The target, a lipocalin-like domain-containing protein from the Bacteroidota/Chlorobiota group, has this sequence: MIFNLIISLIIITLNEDVEKENLVGNWERVCLENDALGFQISHCNFFGDREMFINEWNYIEMTYKNGERRFYDYSLDGDKLKIFHKYNEEVNTNITIDGDTLIIESKEIYNEMMNRKFEAEYNRVYFVRDN

The starting design, an 83-residue minibinder, has this one: SQFYKEFDAYWREANKAFQEFAASKTEEGRQKVKKAVDAFAKWYSENGNDPLVKKLLKLLQKAADEGNIKKIELTLLNISFFI

The two are predicted to dock like this:
Amino acid sequence: MIFNLIISLIIITLNEDVEKENLVGNWERVCLENDALGFQISHCNFFGDREMFINEWNYIEMTYKNGERRFYDYSLDGDKLKIFHKYNEEVNTNITIDGDTLIIESKEIYNEMMNRKFEAEYNRVYFVRDN
Amino acid sequence: SQFYKEFDAYWREANKAFQEFAASKTEEGRQKVKKAVDAFAKWYSENGNDPLVKKLLKLLQKAADEGNIKKIELTLLNISFFI
Repeated sequence: MIFNLIISLIIITLNEDVEKENLVGNWERVCLENDALGFQISHCNFFGDREMFINEWNYIEMTYKNGERRFYDYSLDGDKLKIFHKYNEEVNTNITIDGDTLIIESKEIYNEMMNRKFEAEYNRVYFVRDN
Repeated sequence: SQFYKEFDAYWREANKAFQEFAASKTEEGRQKVKKAVDAFAKWYSENGNDPLVKKLLKLLQKAADEGNIKKIELTLLNISFFI
């Protein structure tokens, strides 16, 4: 009885962390929600518009519909995913994996086309695992 | 795809004009932003079909008309999410 309670508490605590093996793989962006600088957008009609490949060697490859590819280092600590951009910019995110859905949340937005970081009250991006 | 290459190109032209306007803060700079933004909106009206992008481009046109640097920048940022 007591042993089962301790195991349950440990499992609940570990379920908040993201295992790297579950993060590794191919992901497709399906939704974007943000409230950047004075107005809100919410869009869930992306289909194959951005593909993200995450490997176990701390490497992310983003493929855009215009054919561009961009590459980033990352680090994962629990549910915290740090993404390294150009000019020594870092974006700190919190991530959740729920089955085949990856949710990346941040109060920072790095814009690749402007090569700069913006602050937002929230920025939430939804990916589905690409099989 | 050719659509997204053109989308990217129009966005970059608008952003280039905007960066020059943000630095100069001249009426000539604002007019260049307006010209680039109007061309962008016209292109999207003829080739694109996402109602949210159409709305964002109308907001961008309004921001360019006002010369509001912060609104131009924020609206360009949000349009870029669709490229």

The site lies across the target's strands and neighbouring loops. Binder helix 4 rests against target L32, L37, I41, F46, I109 and F118, while helix 1 meets target K65, N66, E68, M113 and M114. All structures and outcomes here are computed, not measured. Each step makes substitutions in the template, the best binder so far, and is compared with it.

Where does N15D stand relative to the template in predicted binding? Level with it. In helix 1, both asparagine and aspartate only graze target M114, so the added charge seems to have little to act on. The template stays.

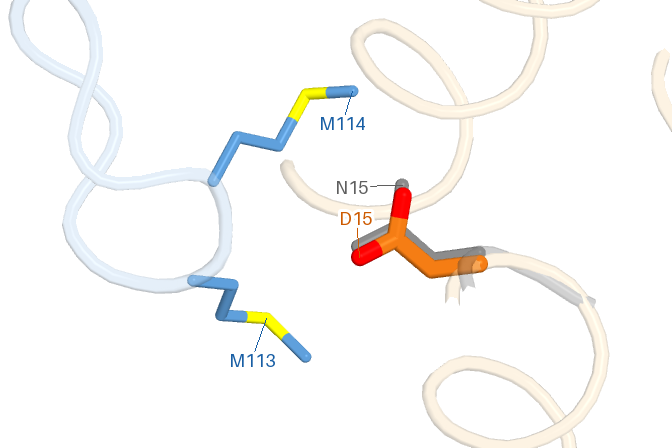
N15D beside target M113 and M114, with the old side chain gray, the new one orange and target residues blue. Only one of the repeated predictions is pictured each time, with dashes for its possible hydrogen bonds; the discussion ignores those that don't recur across predictions.

Does L77F compromise predicted binding? No, it improves it, and becomes the template. Leucine in helix 4 lies against target N111 and F118; phenylalanine keeps both and also reaches I109. The larger, flat ring probably fills this mostly nonpolar patch better, although binder R12 loses touch with target M113.

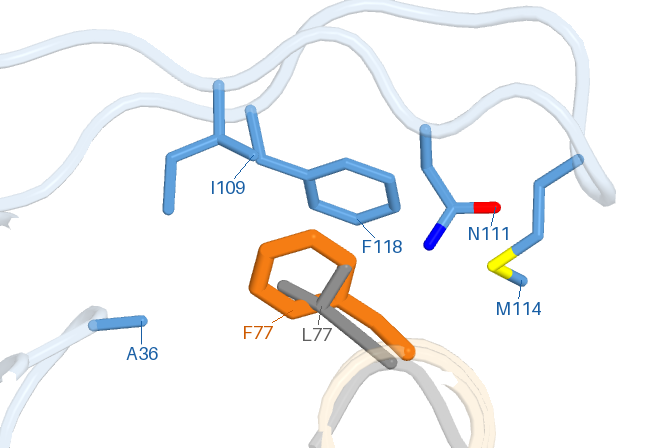
L77F with target I109, N111 and F118.

Does W11I help or hurt in the model? It hurts, and is dropped. Tryptophan in helix 1 spans target M113 and M114, whereas isoleucine reaches only M113. Other helix 1 residues move in on the methionines, but binder S80 loses its hydrogen bond to target N111. A compact, branched side chain may cover this loop poorly.

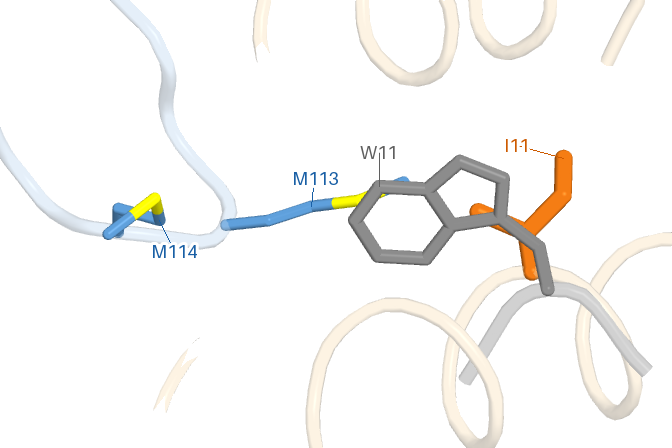
W11I with target M113 and M114.

Is the E73L variant expected to retain less affinity than the template? Yes, it retains less. Glutamate in helix 4 forms a salt bridge with target R116 and leans on F118. Leucine keeps only the F118 contact, so the lost charge pair is the likely cost. Glutamate stays.

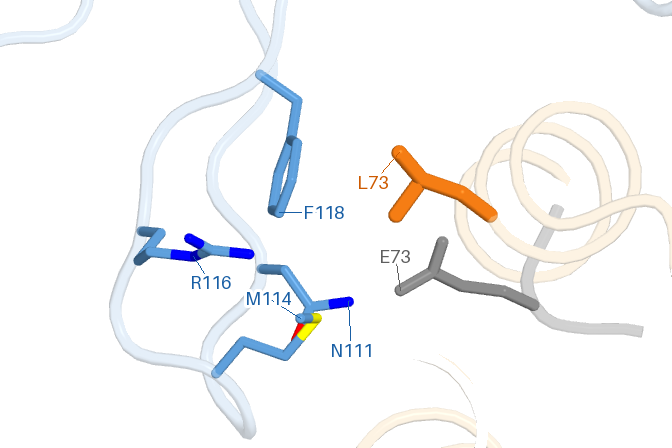
E73L with target R116 and F118.

What would you predict N78L does to target engagement? It probably weakens it, so asparagine is kept. In helix 4, asparagine sits against target F39 and I41; leucine trades F39 for A36 and L37. Binder L56 and F81 also lose their contacts with target F39 and I41, respectively, suggesting that leucine unsettles the surrounding packing.

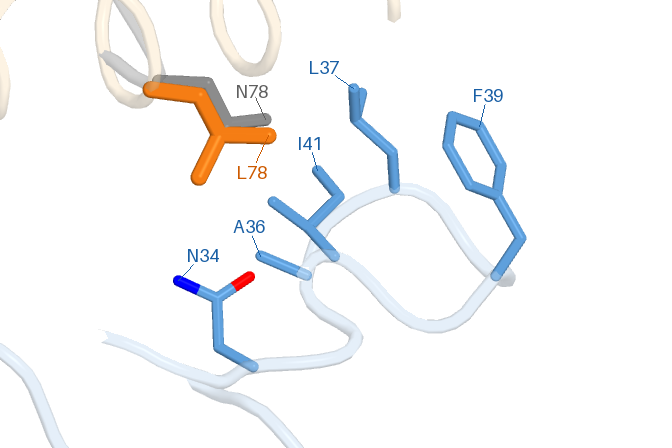
N78L with target A36, L37, F39 and I41.

Good or bad for predicted binding: Y4F? Neither, and the template is unchanged. Removing the hydroxyl costs this helix 1 residue a hydrogen bond to target K65, but the ring still lies along K65 and N66. That bond appears dispensable, or is offset by small gains in contact nearby.

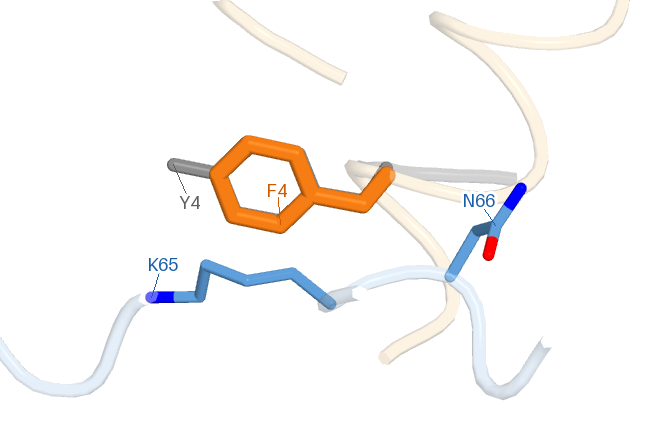
Y4F with target K65 and N66.

Where does F77T with I83Q rank against the template in modelled binding? Behind it, and neither is kept. Threonine hydrogen-bonds to target N111 but gives up the ring's contacts with I109 and F118. At the binder's tail, isoleucine rests on target M113, while glutamine only brushes R50, Y64 and K65. Both remove nonpolar contact, so either could be responsible.

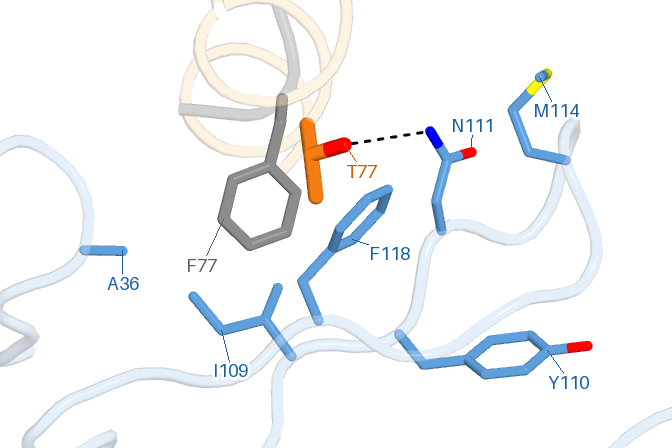
F77T with target I109, N111 and F118.

Is predicted binding compromised by L56V? Yes, so leucine stays. From helix 3 it reaches target F39, while the shorter valine has no lasting contact with the target. Helix 4 also loses contacts with target N111 and I41, so leucine may help seat the binder.

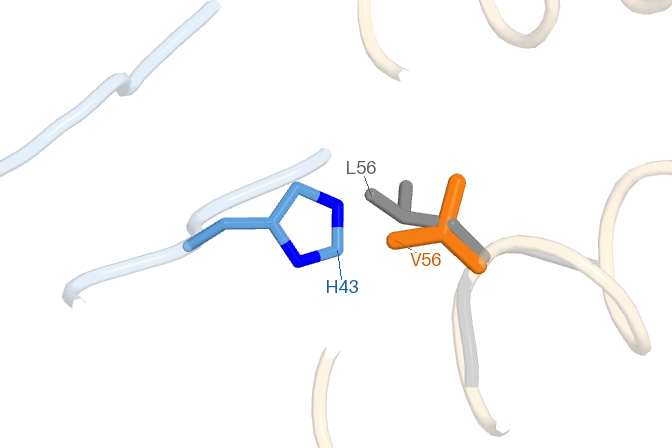
L56V near target H43, with the old binder superimposed on the new pose.

Is L74F predicted to help or hurt? It hurts, and is set aside. Leucine in helix 4 touches target L37, and phenylalanine adds A36, F39 and F118. Binder F81 slips off target I41, but the contacts do not clearly explain why the broader coverage fares worse.

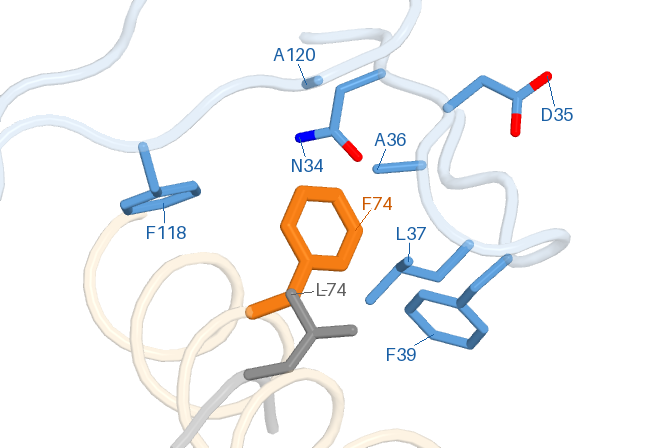
L74F with target A36, L37, F39 and F118.

Does the N78Y variant hold less predicted affinity than the template? Yes, and it is discarded. Tyrosine keeps asparagine's contacts with target F39 and I41, and adds hydrogen bonds to N34 and the backbone of A36 and F39. These gains do not explain the result. Since leucine also loses here, the position may suit a small polar residue.

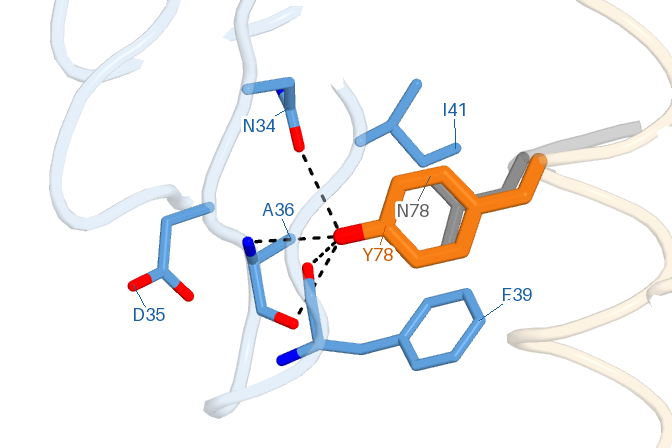
N78Y with target N34, A36, F39 and I41.

What consequence would you expect from W11S with F77W? Probably weaker engagement, so neither is adopted. Serine leaves both target methionines, M113 and M114. Tryptophan at binder position 77 keeps target I109 and F118 but exchanges N111 for N123. The lost cover on the methionines is a plausible cause, though the two effects cannot be separated.

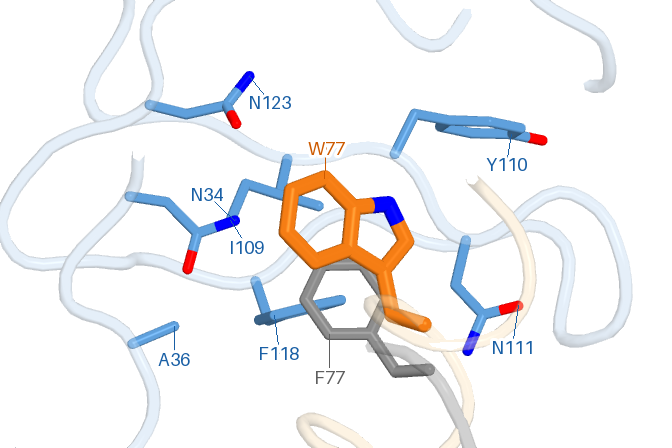
F77W with target I109, N111, F118 and N123.

Good or bad for binding, as modelled: F82R with I83V? Bad, and the template stands. Phenylalanine at the end of helix 4 lies against target I41, H43 and F46; arginine keeps only H43, with a hydrogen bond. Valine loses isoleucine's hold on target M113, and the whole binder shifts. The pair seems to remove a nonpolar anchor.

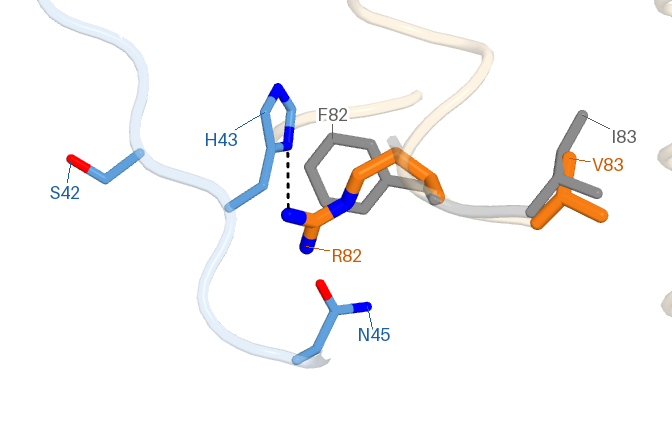
F82R and I83V near target S42, H43 and N45, with the old binder superimposed on the new pose.

How does F77I with I83Q compare with the template in predicted binding? It falls far behind, and is rejected. Isoleucine touches target N111 and F118 but misses I109, while glutamine again abandons M113. The drop exceeds that of F77T with the same glutamine, hinting that isoleucine fits position 77 especially poorly, though the contacts do not show why.

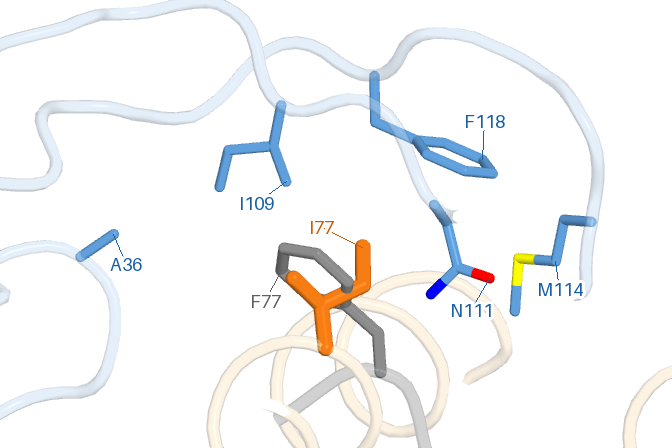
F77I with target I109, N111 and F118.

Does W11V compromise binding in the model? Yes, and it is not kept. Like isoleucine, valine touches target M113 but not M114, and binder F81 again loses target I41. This strengthens the inference that small branched residues cover the methionine loop inadequately.

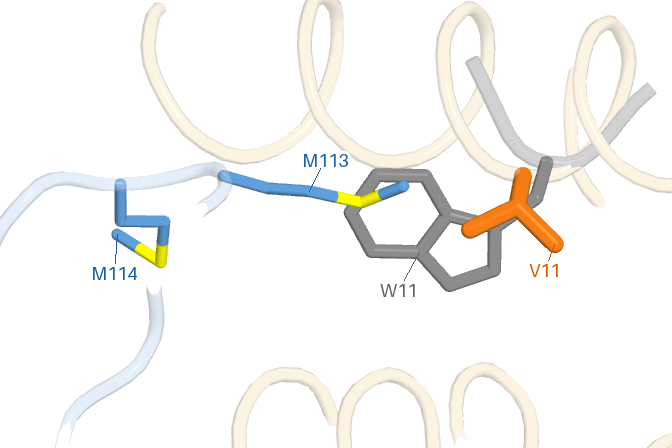
W11V with target M113 and M114.

Does W11F with N15L help or hurt predicted binding? It helps, and the pair enters the template. Phenylalanine covers only target M113, but one helical turn along, leucine settles against M114, which asparagine merely skims. Binder R12 also regains target M113. Two nonpolar side chains seem to share the work of tryptophan, though neither can be credited alone.

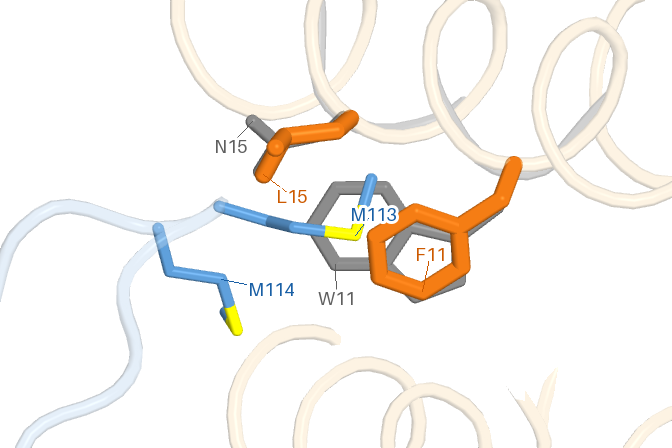
W11F and N15L with target M113 and M114.

Does the L74Y variant retain less computed affinity than the template? No, it holds more, and is carried forward. In this template leucine has no stable target contact, whereas tyrosine reaches target A36, L37, F39 and F118, displacing other binder contacts with F39. Phenylalanine touches the same residues yet loses in the earlier template. The hydroxyl or the altered helix 1 may matter, but the contacts do not settle which.

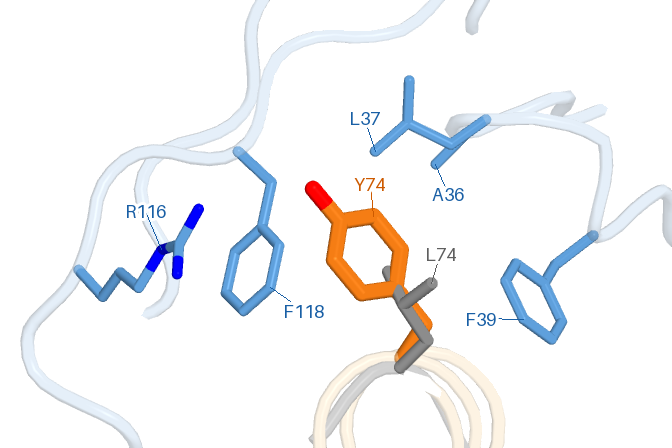
L74Y with target A36, L37, F39 and F118.

What would you predict for engagement after D8Q with K71A? Probably no change, so the template stays. In helix 1, glutamine replaces a like-charge encounter with target E68 by hydrogen bonds to N66 and E68, and touches M113. In helix 4, alanine forfeits lysine's contact with target F39, and the binder's tail loses backbone bonds to target R50. Gains and losses may cancel.

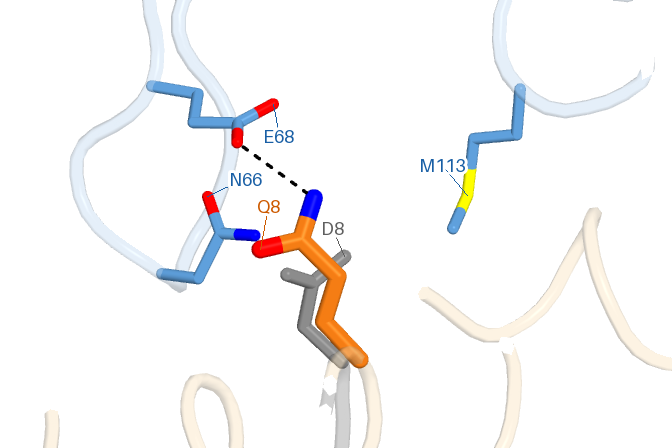
D8Q with target N66, E68 and M113.

Good or bad for expected binding: L59M? Neither, and leucine remains. It makes no persistent target contact from helix 3, while methionine reaches target F39. Binder K71 and Y74 already touch that ring in the template, so another contact may add little.

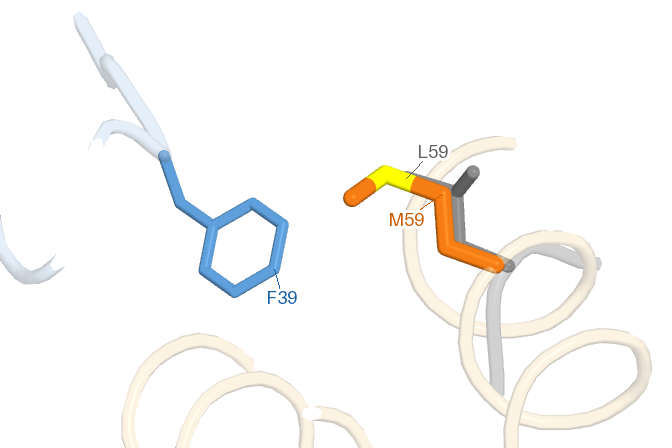
L59M with target F39.

The best design carries W11F, N15L, L74Y and L77F. It is predicted to bind far better than the start, with a confidently modelled interface, and its sequence is: SQFYKEFDAYFREALKAFQEFAASKTEEGRQKVKKAVDAFAKWYSENGNDPLVKKLLKLLQKAADEGNIKKIEYTLFNISFFI

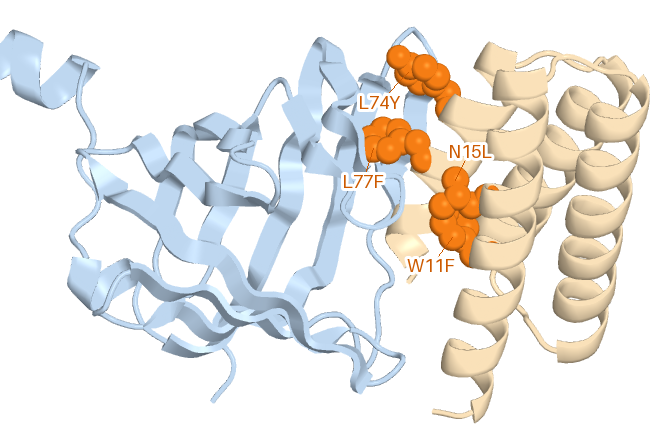
The final complex, with the target pale blue, the binder pale orange and side chains that differ from the start as orange spheres.

For this target, the predictions favor aromatic side chains along binder helix 4: phenylalanine at 77 against target I109, N111 and F118, and, with the revised helix 1, tyrosine at 74 across target A36, L37, F39 and F118. Binder F81 and F82 extend this surface over target L32, I41, H43 and F46, although their individual worth is untested. In helix 1, the predictions favor nonpolar cover for both target M113 and M114, best supplied here by binder F11 with L15.

They also favor keeping the binder's E73 for its salt bridge with target R116, the small polar N78, and L56. Changes to avoid are small branched residues at 11, leucine or tyrosine at 78, and paired substitutions that strip nonpolar contact from 77 or 82 along with 83. Binder positions 4 and 59 appear more tolerant, and extra contacts alone do not guarantee stronger predicted binding.